# Side-chain chemistry of a minibinder against a tetratricopeptide repeat protein

The target was a bacterial tetratricopeptide repeat protein, or possibly one domain of it, from a family built of stacked pairs of helices. Its site lay mostly on helical surfaces and mixed hydrophobic, polar and charged residues.

Target sequence: DDALNCFYKSLEIDEHFKTYHRVYQILKVQEKQNESFTALQKAFQLNMRNDKVASDYAEMLIALNRYNEANEILLSILERNPTYRYANELIALLNAHNNQQTD

The binder was a 92-residue minibinder that faced the site with its third and fourth helices.

Starting binder sequence: SLEAELNEAERLMNAGQDGATLKLLIKIVKRIIRRTKRQIARSGGGERSFQLQFKLFQAKRLLREIKAVRRAGRISNFDLEIMYLTVKQFAA

Predicted structure:
């Protein structure tokens, strides 16, 4: 809680993607799902080219069943960094999900 | 004894034993991975299997991150606490 309050004060002075990413991490372990998503989304909006933030955001979109949105972000990561492990693994997971549908 | 191991990890963390905490967290995550693989084997496919495979991805990612911190040889108290709480969530 004390660390979270310090980060919120930092955000009042200057918005910074790393601070929003840390707020996301704290809120996630506090099981505040909606607030953690909002913080991660803000971190992503402030720096869309950070592979860690982008992959975390895509992962959260998958957890929310927003697969098409996650796929677009993951492909953008791979366009910049074709060997990024987590993006490749998450794409494989999404492709397998689409292919595992049975009648 | 998963709860017992989590309690011991918390004790080690609070005592400033960062290396021992990381070692125990690795052991805990490996057990979670084995449990999740067994759940996938029983799932029969479909959406439940996908959600379990997604959990498996997340657990393997967490294991990789803990091992990387251990290899680096240093972690802030704040980052260690976040890591411990993340493992605890996966165990639930």
């Amino acid at each position: 809680d004390d660390a979270l309050n310090c980060f919120y004060k930092s955000l009042e002075i200057d918005e910074h993607f790393k601070t929003y990413h840390r707020v996301y991490q704290i809120l996630k372990v506090q099981e505040k799902q909606n607030e953690s998503f909002t913080a991660l989304q803000k971190a992503f909006q402030l720096n869309m080219r950070n592979d860690k933030v982008a992959s975390d955001y895509a992962e959260m979109l998958i957890a929310l069943n927003r697969y098409n949105e996650a796929n677009e972000i993951l492909l953008s990561i791979l366009e910049r960094n074709p060997t990024y492990r987590y993006a490749n693994e998450l794409i494989a997971l999404l492709n397998a999900h689409n292919n595992q549908q049975t009648d | 004894s998963l709860e017992a191991e989590l309690n011991e990890a918390e004790r080690l963390m609070n005592a400033g034993q960062d290396g021992a905490t990381l070692k125990l967290l690795i052991k805990i995550v490996k057990r979670i991975i084995r449990r999740t693989k067994r759940q996938i084997a029983r799932s029969g496919g479909g959406e439940r299997s996908f959600q379990l495979q997604f959990k498996l991805f997340q657990a393997k990612r967490l294991l990789r991150e803990i091992k990387a911190v251990r290899r680096a040889g240093r972690i802030s108290n704040f980052d260690l606490e976040i890591m411990y709480l993340t493992v605890k969530q996966f165990a639930a």

All structures and binding effects described here came from computation, and none was measured. Each mutant was made from, and compared with, the best design so far, called the template. Substitutions always refer to the binder.

## The contact faces of helices 3 and 4

F50N replaced a phenylalanine on binder helix 3 that lay against target residues I62, Y67, L93 and H97. Predicted affinity fell sharply. The asparagine hydrogen-bonded to the target's H97 and Q100, while binder E47 lost its hydrogen bonds to target Y67 and H97, and binder F54 left target L90. The new polar contacts apparently could not replace a ring covering a largely hydrophobic patch.

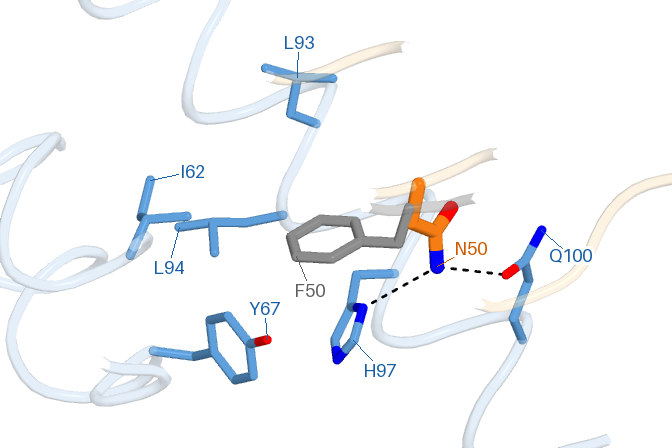
F50N beside target I62, Y67, L93, H97 and Q100, with the old side chain gray, the new one orange and target residues blue. The close-ups each come from a single predicted structure, whose polar contacts are dashed; only those that persist from model to model count as bonds in the text.

F54Y and I82V were made together. On helix 3, F54 had nestled among target E59, I62, A63 and L90, and on helix 4, I82 had touched target I26 and V29. Computed binding went far down, and the mutant could not be placed reliably on the target. The added hydroxyl may have fitted poorly, or the shorter valine may have left a gap, but neither substitution was tested alone.

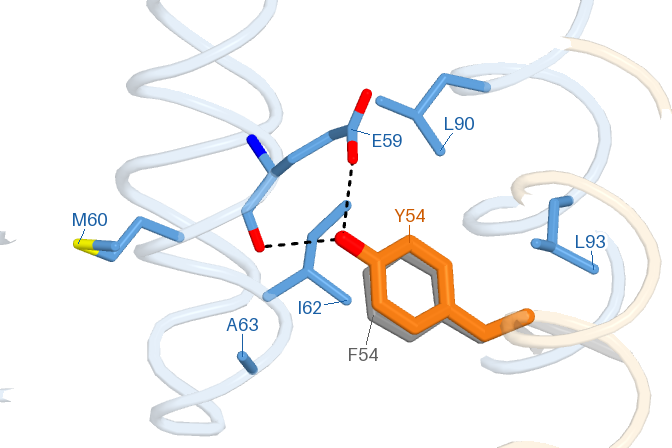
F54Y among target E59, I62, A63 and L90.

Q89F changed a helix 4 glutamine that hydrogen-bonded to the backbone of target K28 and V29 and also leaned on V29. The modelled interaction got weaker. Phenylalanine found no lasting contact with the target. It lacks the amide that reached the backbone, but the cost may instead have come from placing a bulky hydrophobic ring where nothing buried it.

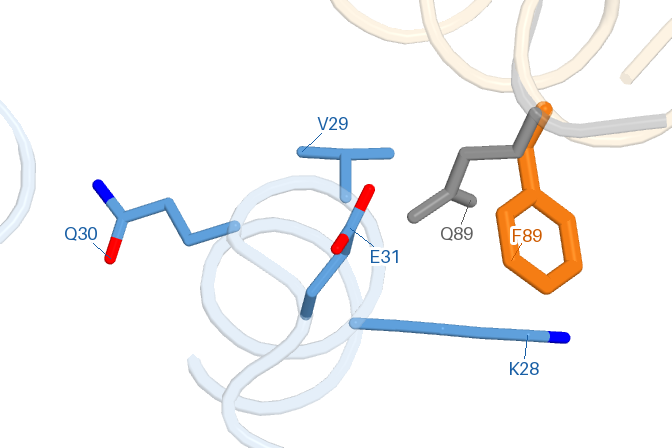
Q89F near target K28, V29, Q30 and E31.

F50D put an acid in place of the ring that covered target I62, Y67, L93 and H97. This was predicted to diminish binding greatly. Like asparagine, aspartate hydrogen-bonded to target H97 and Q100, and the same contacts of binder E47 and F54 disappeared, although binder R61 gained a hydrogen bond to target S55. Since neutral and charged replacements behaved alike, loss of the ring probably mattered more than charge.

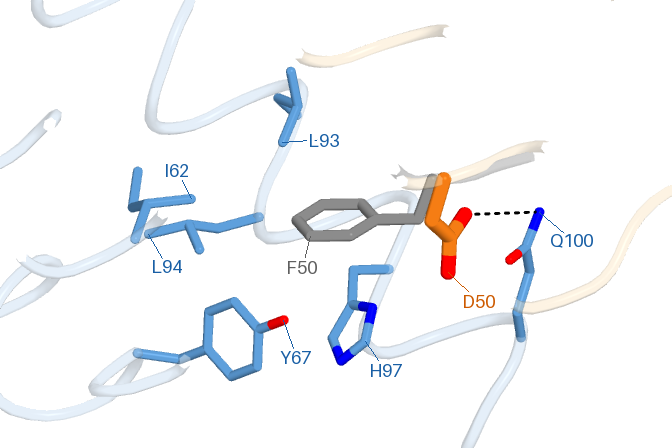
F50D with target I62, Y67, L93, H97 and Q100.

## Positions outside the main contact face

G19M and Q53K altered a helix 2 glycine with no stable target contact and a helix 3 glutamine that only grazed target L93. Predicted affinity was essentially unchanged, and the starting design remained the template. The methionine found no partner and the lysine still only brushed L93, which probably explained the indifference. Binder E47 lost its hydrogen bond to target Y67 at no evident cost.

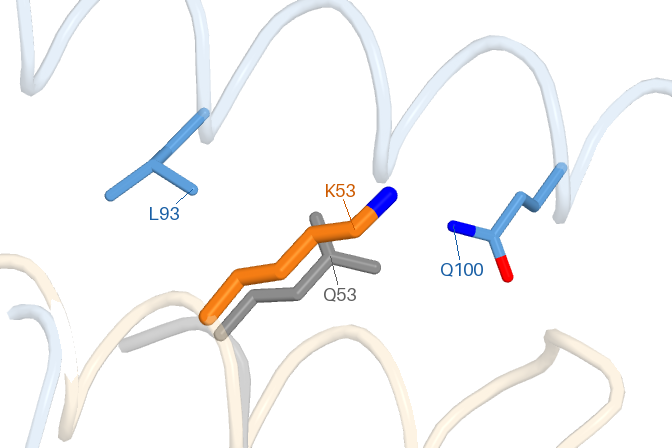
Q53K near target L93 and Q100.

V69A and V87A shortened valines on helices 3 and 4, neither in steady contact with the target. Computed binding went up, and this mutant became the template. The alanines did not engage the target either, but binder F78 and I82 now rested against target Q25, while binder E47 lost its hydrogen bond to target Y67. Smaller side chains may have let helix 4 settle differently, though the effect could not be assigned to either substitution.

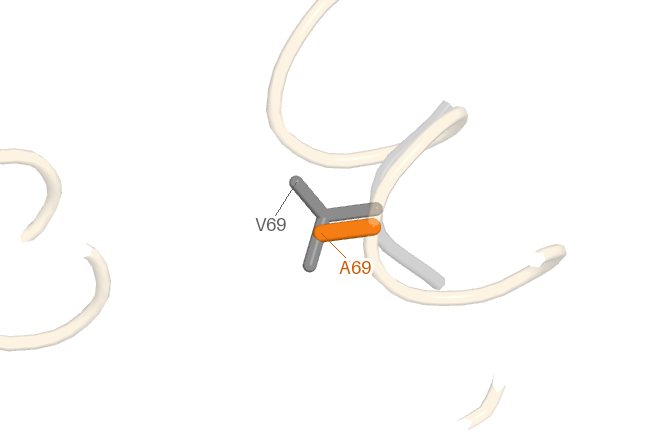
V69A, with no target residue close enough to be drawn.

## Hydrophobic and charged contacts across the site

I82T introduced a hydroxyl where the template's isoleucine touched target Q25 and V29. Predicted affinity fell. Threonine kept the contact with V29 but not with Q25, and binder E47 regained its hydrogen bond to target Y67. Threonine is branched like isoleucine but smaller and more polar, so it probably covered this surface less well.

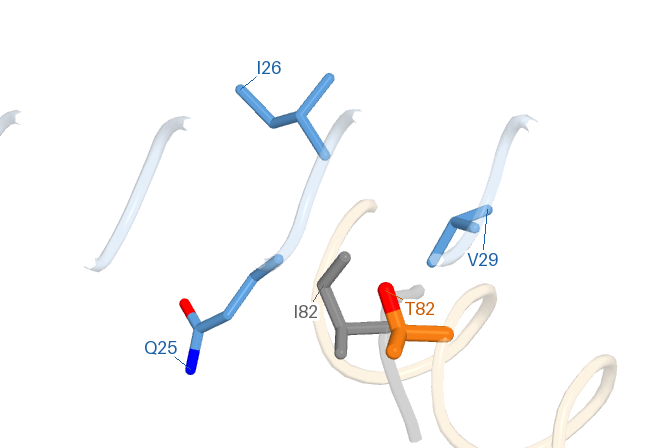
I82T beside target Q25, I26 and V29.

E47T and Q58D changed two helix 3 residues, which had hydrogen-bonded to target H97 and E59, respectively. The modelled interaction became much weaker. Threonine held no contact, and aspartate placed its negative charge close to that of target E59, while binder Q53 settled against target L93. Repulsion between the acids was a plausible cause, but it could not be separated from the loss at position 47.

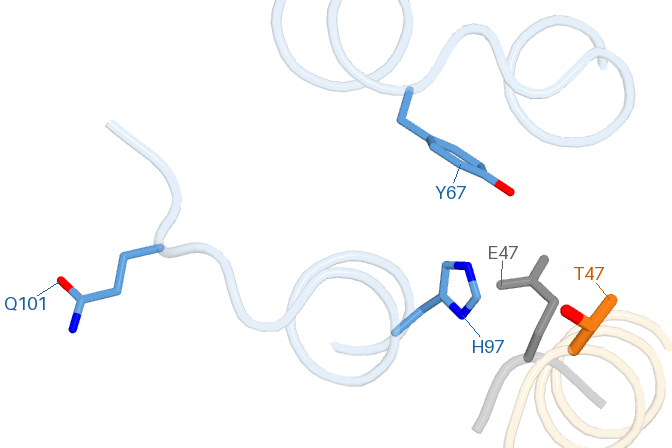
E47T near target Y67, H97 and Q101.

F50P was paired with R61F. The phenylalanine had covered target I62, Y67, L93 and H97. The arginine, further along helix 3, had formed salt bridges with target D56 and E59 and lain against Y86, close to the target's positive K52. Computed binding went down steeply, and no dependable bound arrangement emerged. Proline tends to disrupt helices and phenylalanine cannot form salt bridges, so either substitution could have been responsible.

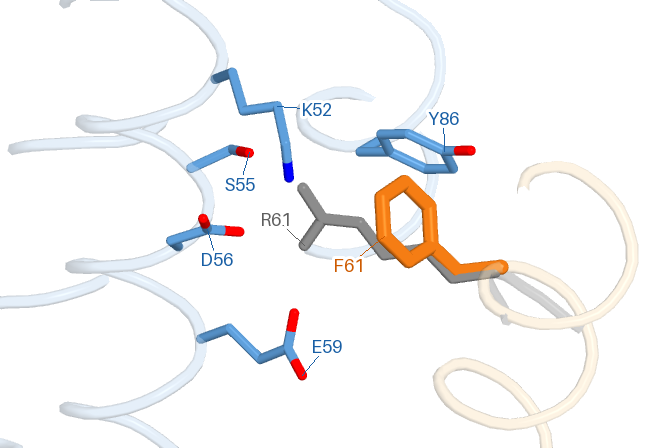
R61F, with the mutant laid onto the earlier design's pose, beside target K52, D56, E59 and Y86.

R61K exchanged the same arginine, with its salt bridges to target D56 and E59 and its contact with Y86, for lysine. The substitution was predicted to boost binding and was carried forward. Lysine kept the same partners and remained near target K52, so the contacts did not explain the gain. Its compact charged tip may simply have fitted between the acids more easily.

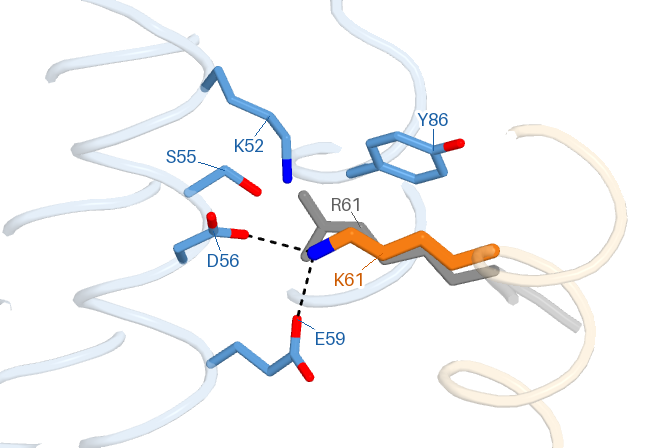
R61K among target K52, S55, D56, E59 and Y86.

## Helix 2 and the near end of helix 4

A41R placed a long, positive side chain on helix 2, where alanine had made no persistent target contact. Computed binding held about level, and the substitution was not kept. The arginine also lacked a partner, presumably because it was too far from the target. The hydrogen bond from binder E47 to target Y67 reappeared without evident benefit.

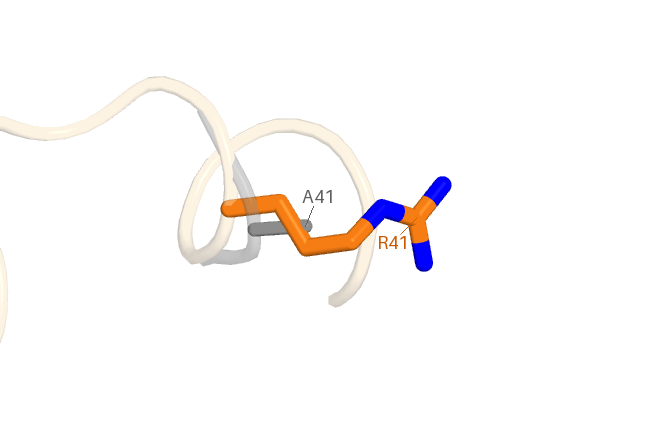
A41R, with no target residue near enough to be shown.

F78W enlarged a helix 4 ring that lay against target F7, R22, Q25 and I26. Predicted affinity hardly moved, so the template kept phenylalanine. Tryptophan touched target A3 instead of the former partners. This suggested that the region could accommodate a large aromatic side chain in more than one way.

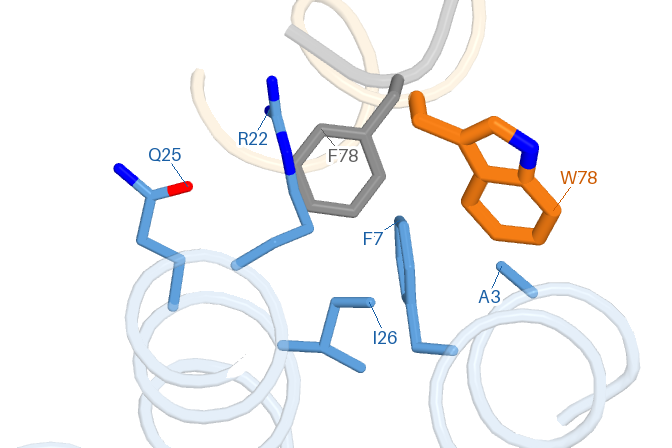
F78W with target A3, F7, R22, Q25 and I26.

## The acidic patch, the hydrophobic patch and the rim

K61I removed the charge from the lysine that paired with target D56 and E59 and leaned on Y86. The modelled interaction got far weaker. Isoleucine retained only the contact with Y86. Binder F57 also parted from target E59, binder R64 from target Y86, and binder Q89 lost its hydrogen bond to the backbone of target V29. Set beside arginine and lysine, this result implied that the acidic patch needed a positive partner.

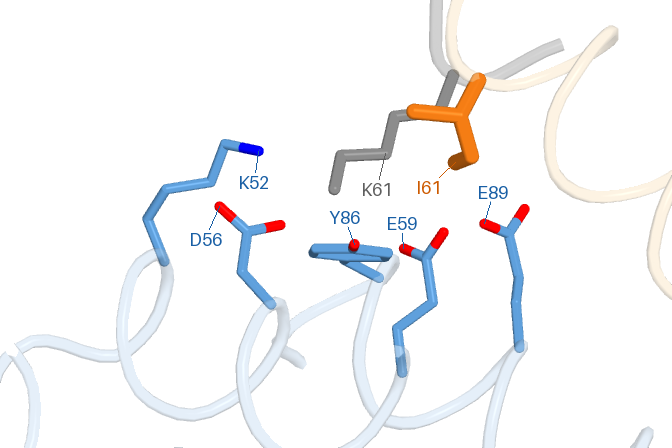
K61I beside target K52, D56, E59, Y86 and E89.

F50V put a small hydrophobic residue in place of the ring spanning target I62, Y67, L93 and H97. Computed binding went down. Valine reached only target H97 and Q100, and a salt bridge between binder D79 and target R22 was lost. The penalty was milder than those of asparagine and aspartate on the earlier template, suggesting that hydrophobic character helped but that size was needed too.

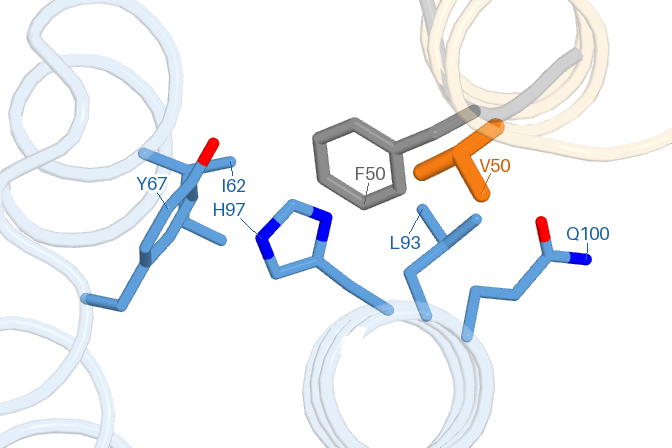
F50V near target I62, Y67, L93, H97 and Q100.

Q89S shortened the glutamine that touched target V29 and hydrogen-bonded to the backbone there and at K28. Predicted affinity stayed about the same, and the template was retained. Serine made no lasting contact, and the salt bridge from binder D79 to target R22 again disappeared. The glutamine's contacts therefore seemed dispensable, and the earlier cost of Q89F more likely reflected the ring's bulk or hydrophobicity.

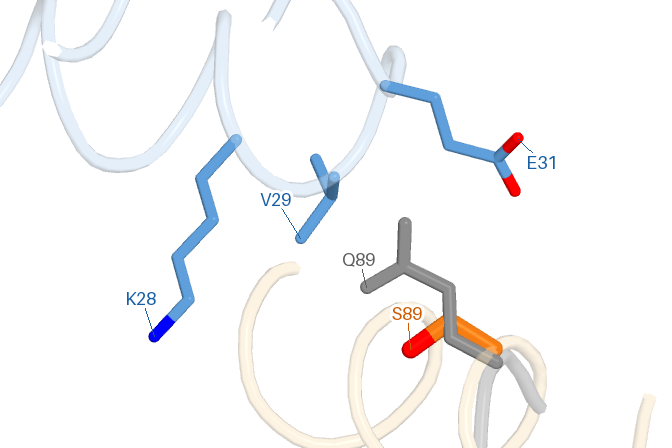
Q89S near target K28, V29 and E31.

## The middle of helix 3

F57I replaced a ring that rested on target E59, Y86, E89 and L90. Predicted affinity rose, and the mutant became the template. Isoleucine kept target Y86 and E89, gave up E59 and L90, and reached L93, while binder F54 gained contact with target L90. Binder Q58 now lay against target E59 without hydrogen-bonding to it, and the links from binder R64 to target Y86 and binder D79 to target R22 were lost. The smaller, branched side chain may have let the neighboring hydrophobic residues fit more closely, outweighing those losses.

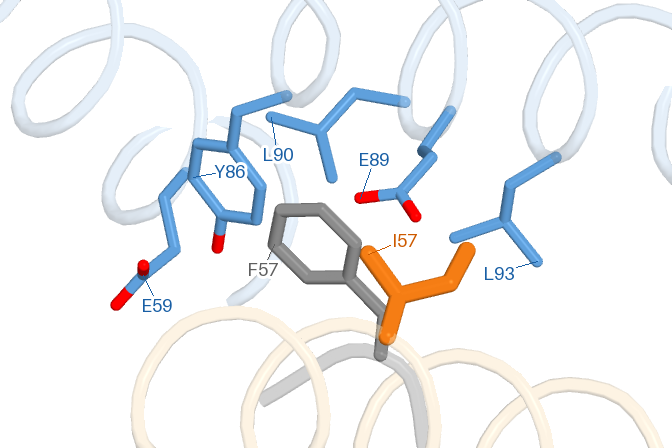
F57I among target E59, Y86, E89, L90 and L93.

Q58Y introduced an aromatic ring where glutamine lay against target E59. It was predicted to diminish binding. Tyrosine still touched E59, while the distant binder Q89 lost its hydrogen bond to the backbone of target K28. These contacts gave no clear explanation, though the larger ring may have shifted how the binder sat.

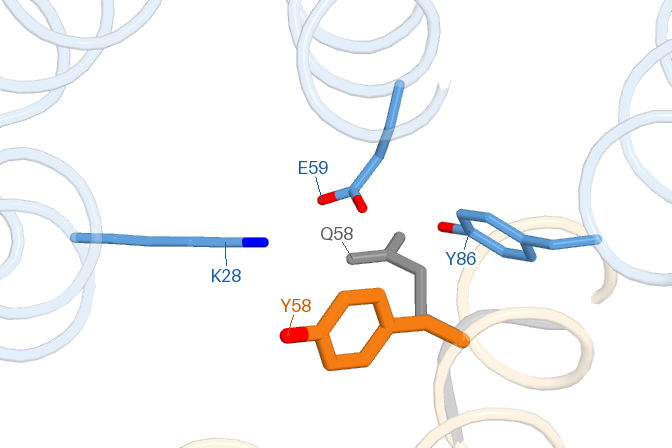
Q58Y with target K28, E59 and Y86.

## The interface as a whole

The best design overall carried F57I, R61K, V69A and V87A, and its computed binding was far stronger than that of the starting design.

Final binder sequence: SLEAELNEAERLMNAGQDGATLKLLIKIVKRIIRRTKRQIARSGGGERSFQLQFKLIQAKKLLREIKAARRAGRISNFDLEIMYLTAKQFAA

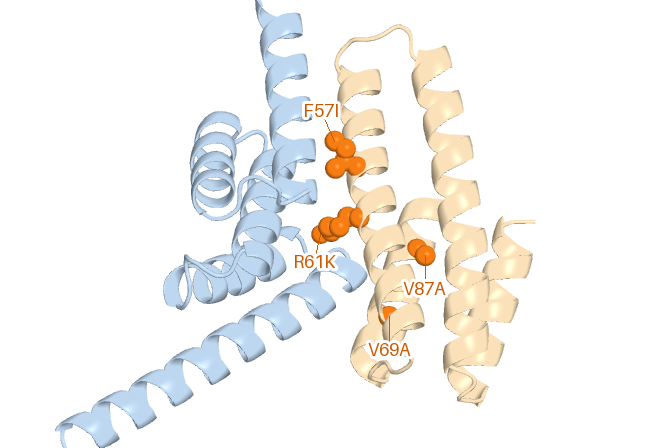
The whole final complex, with the target pale blue, the binder pale orange and the side chains that differ from the start as orange spheres.

The predictions favored a binder whose helix 3 laid hydrophobic side chains across the target surface around I62, Y67, Y86, L90 and L93. Phenylalanine was the best residue tried at binder position 50, and isoleucine was preferred to phenylalanine at 57. Binder F54 sat between them, although its role was never tested alone. Position 61 called for a positive charge facing target D56 and E59, with lysine ahead of arginine.

On helix 4, the predictions accepted either phenylalanine or tryptophan at 78 and preferred isoleucine to threonine at 82, against target Q25 and V29. Position 89 tolerated the polar residues glutamine and serine, and alanines at binder positions 69 and 87 were favored as a pair. The choices to avoid were small or polar residues at 50, an uncharged hydrophobic residue at 61, and aromatic rings at 58 or 89. An acid at 58 and a proline at 50 also looked unfavorable, although each was seen only alongside another substitution.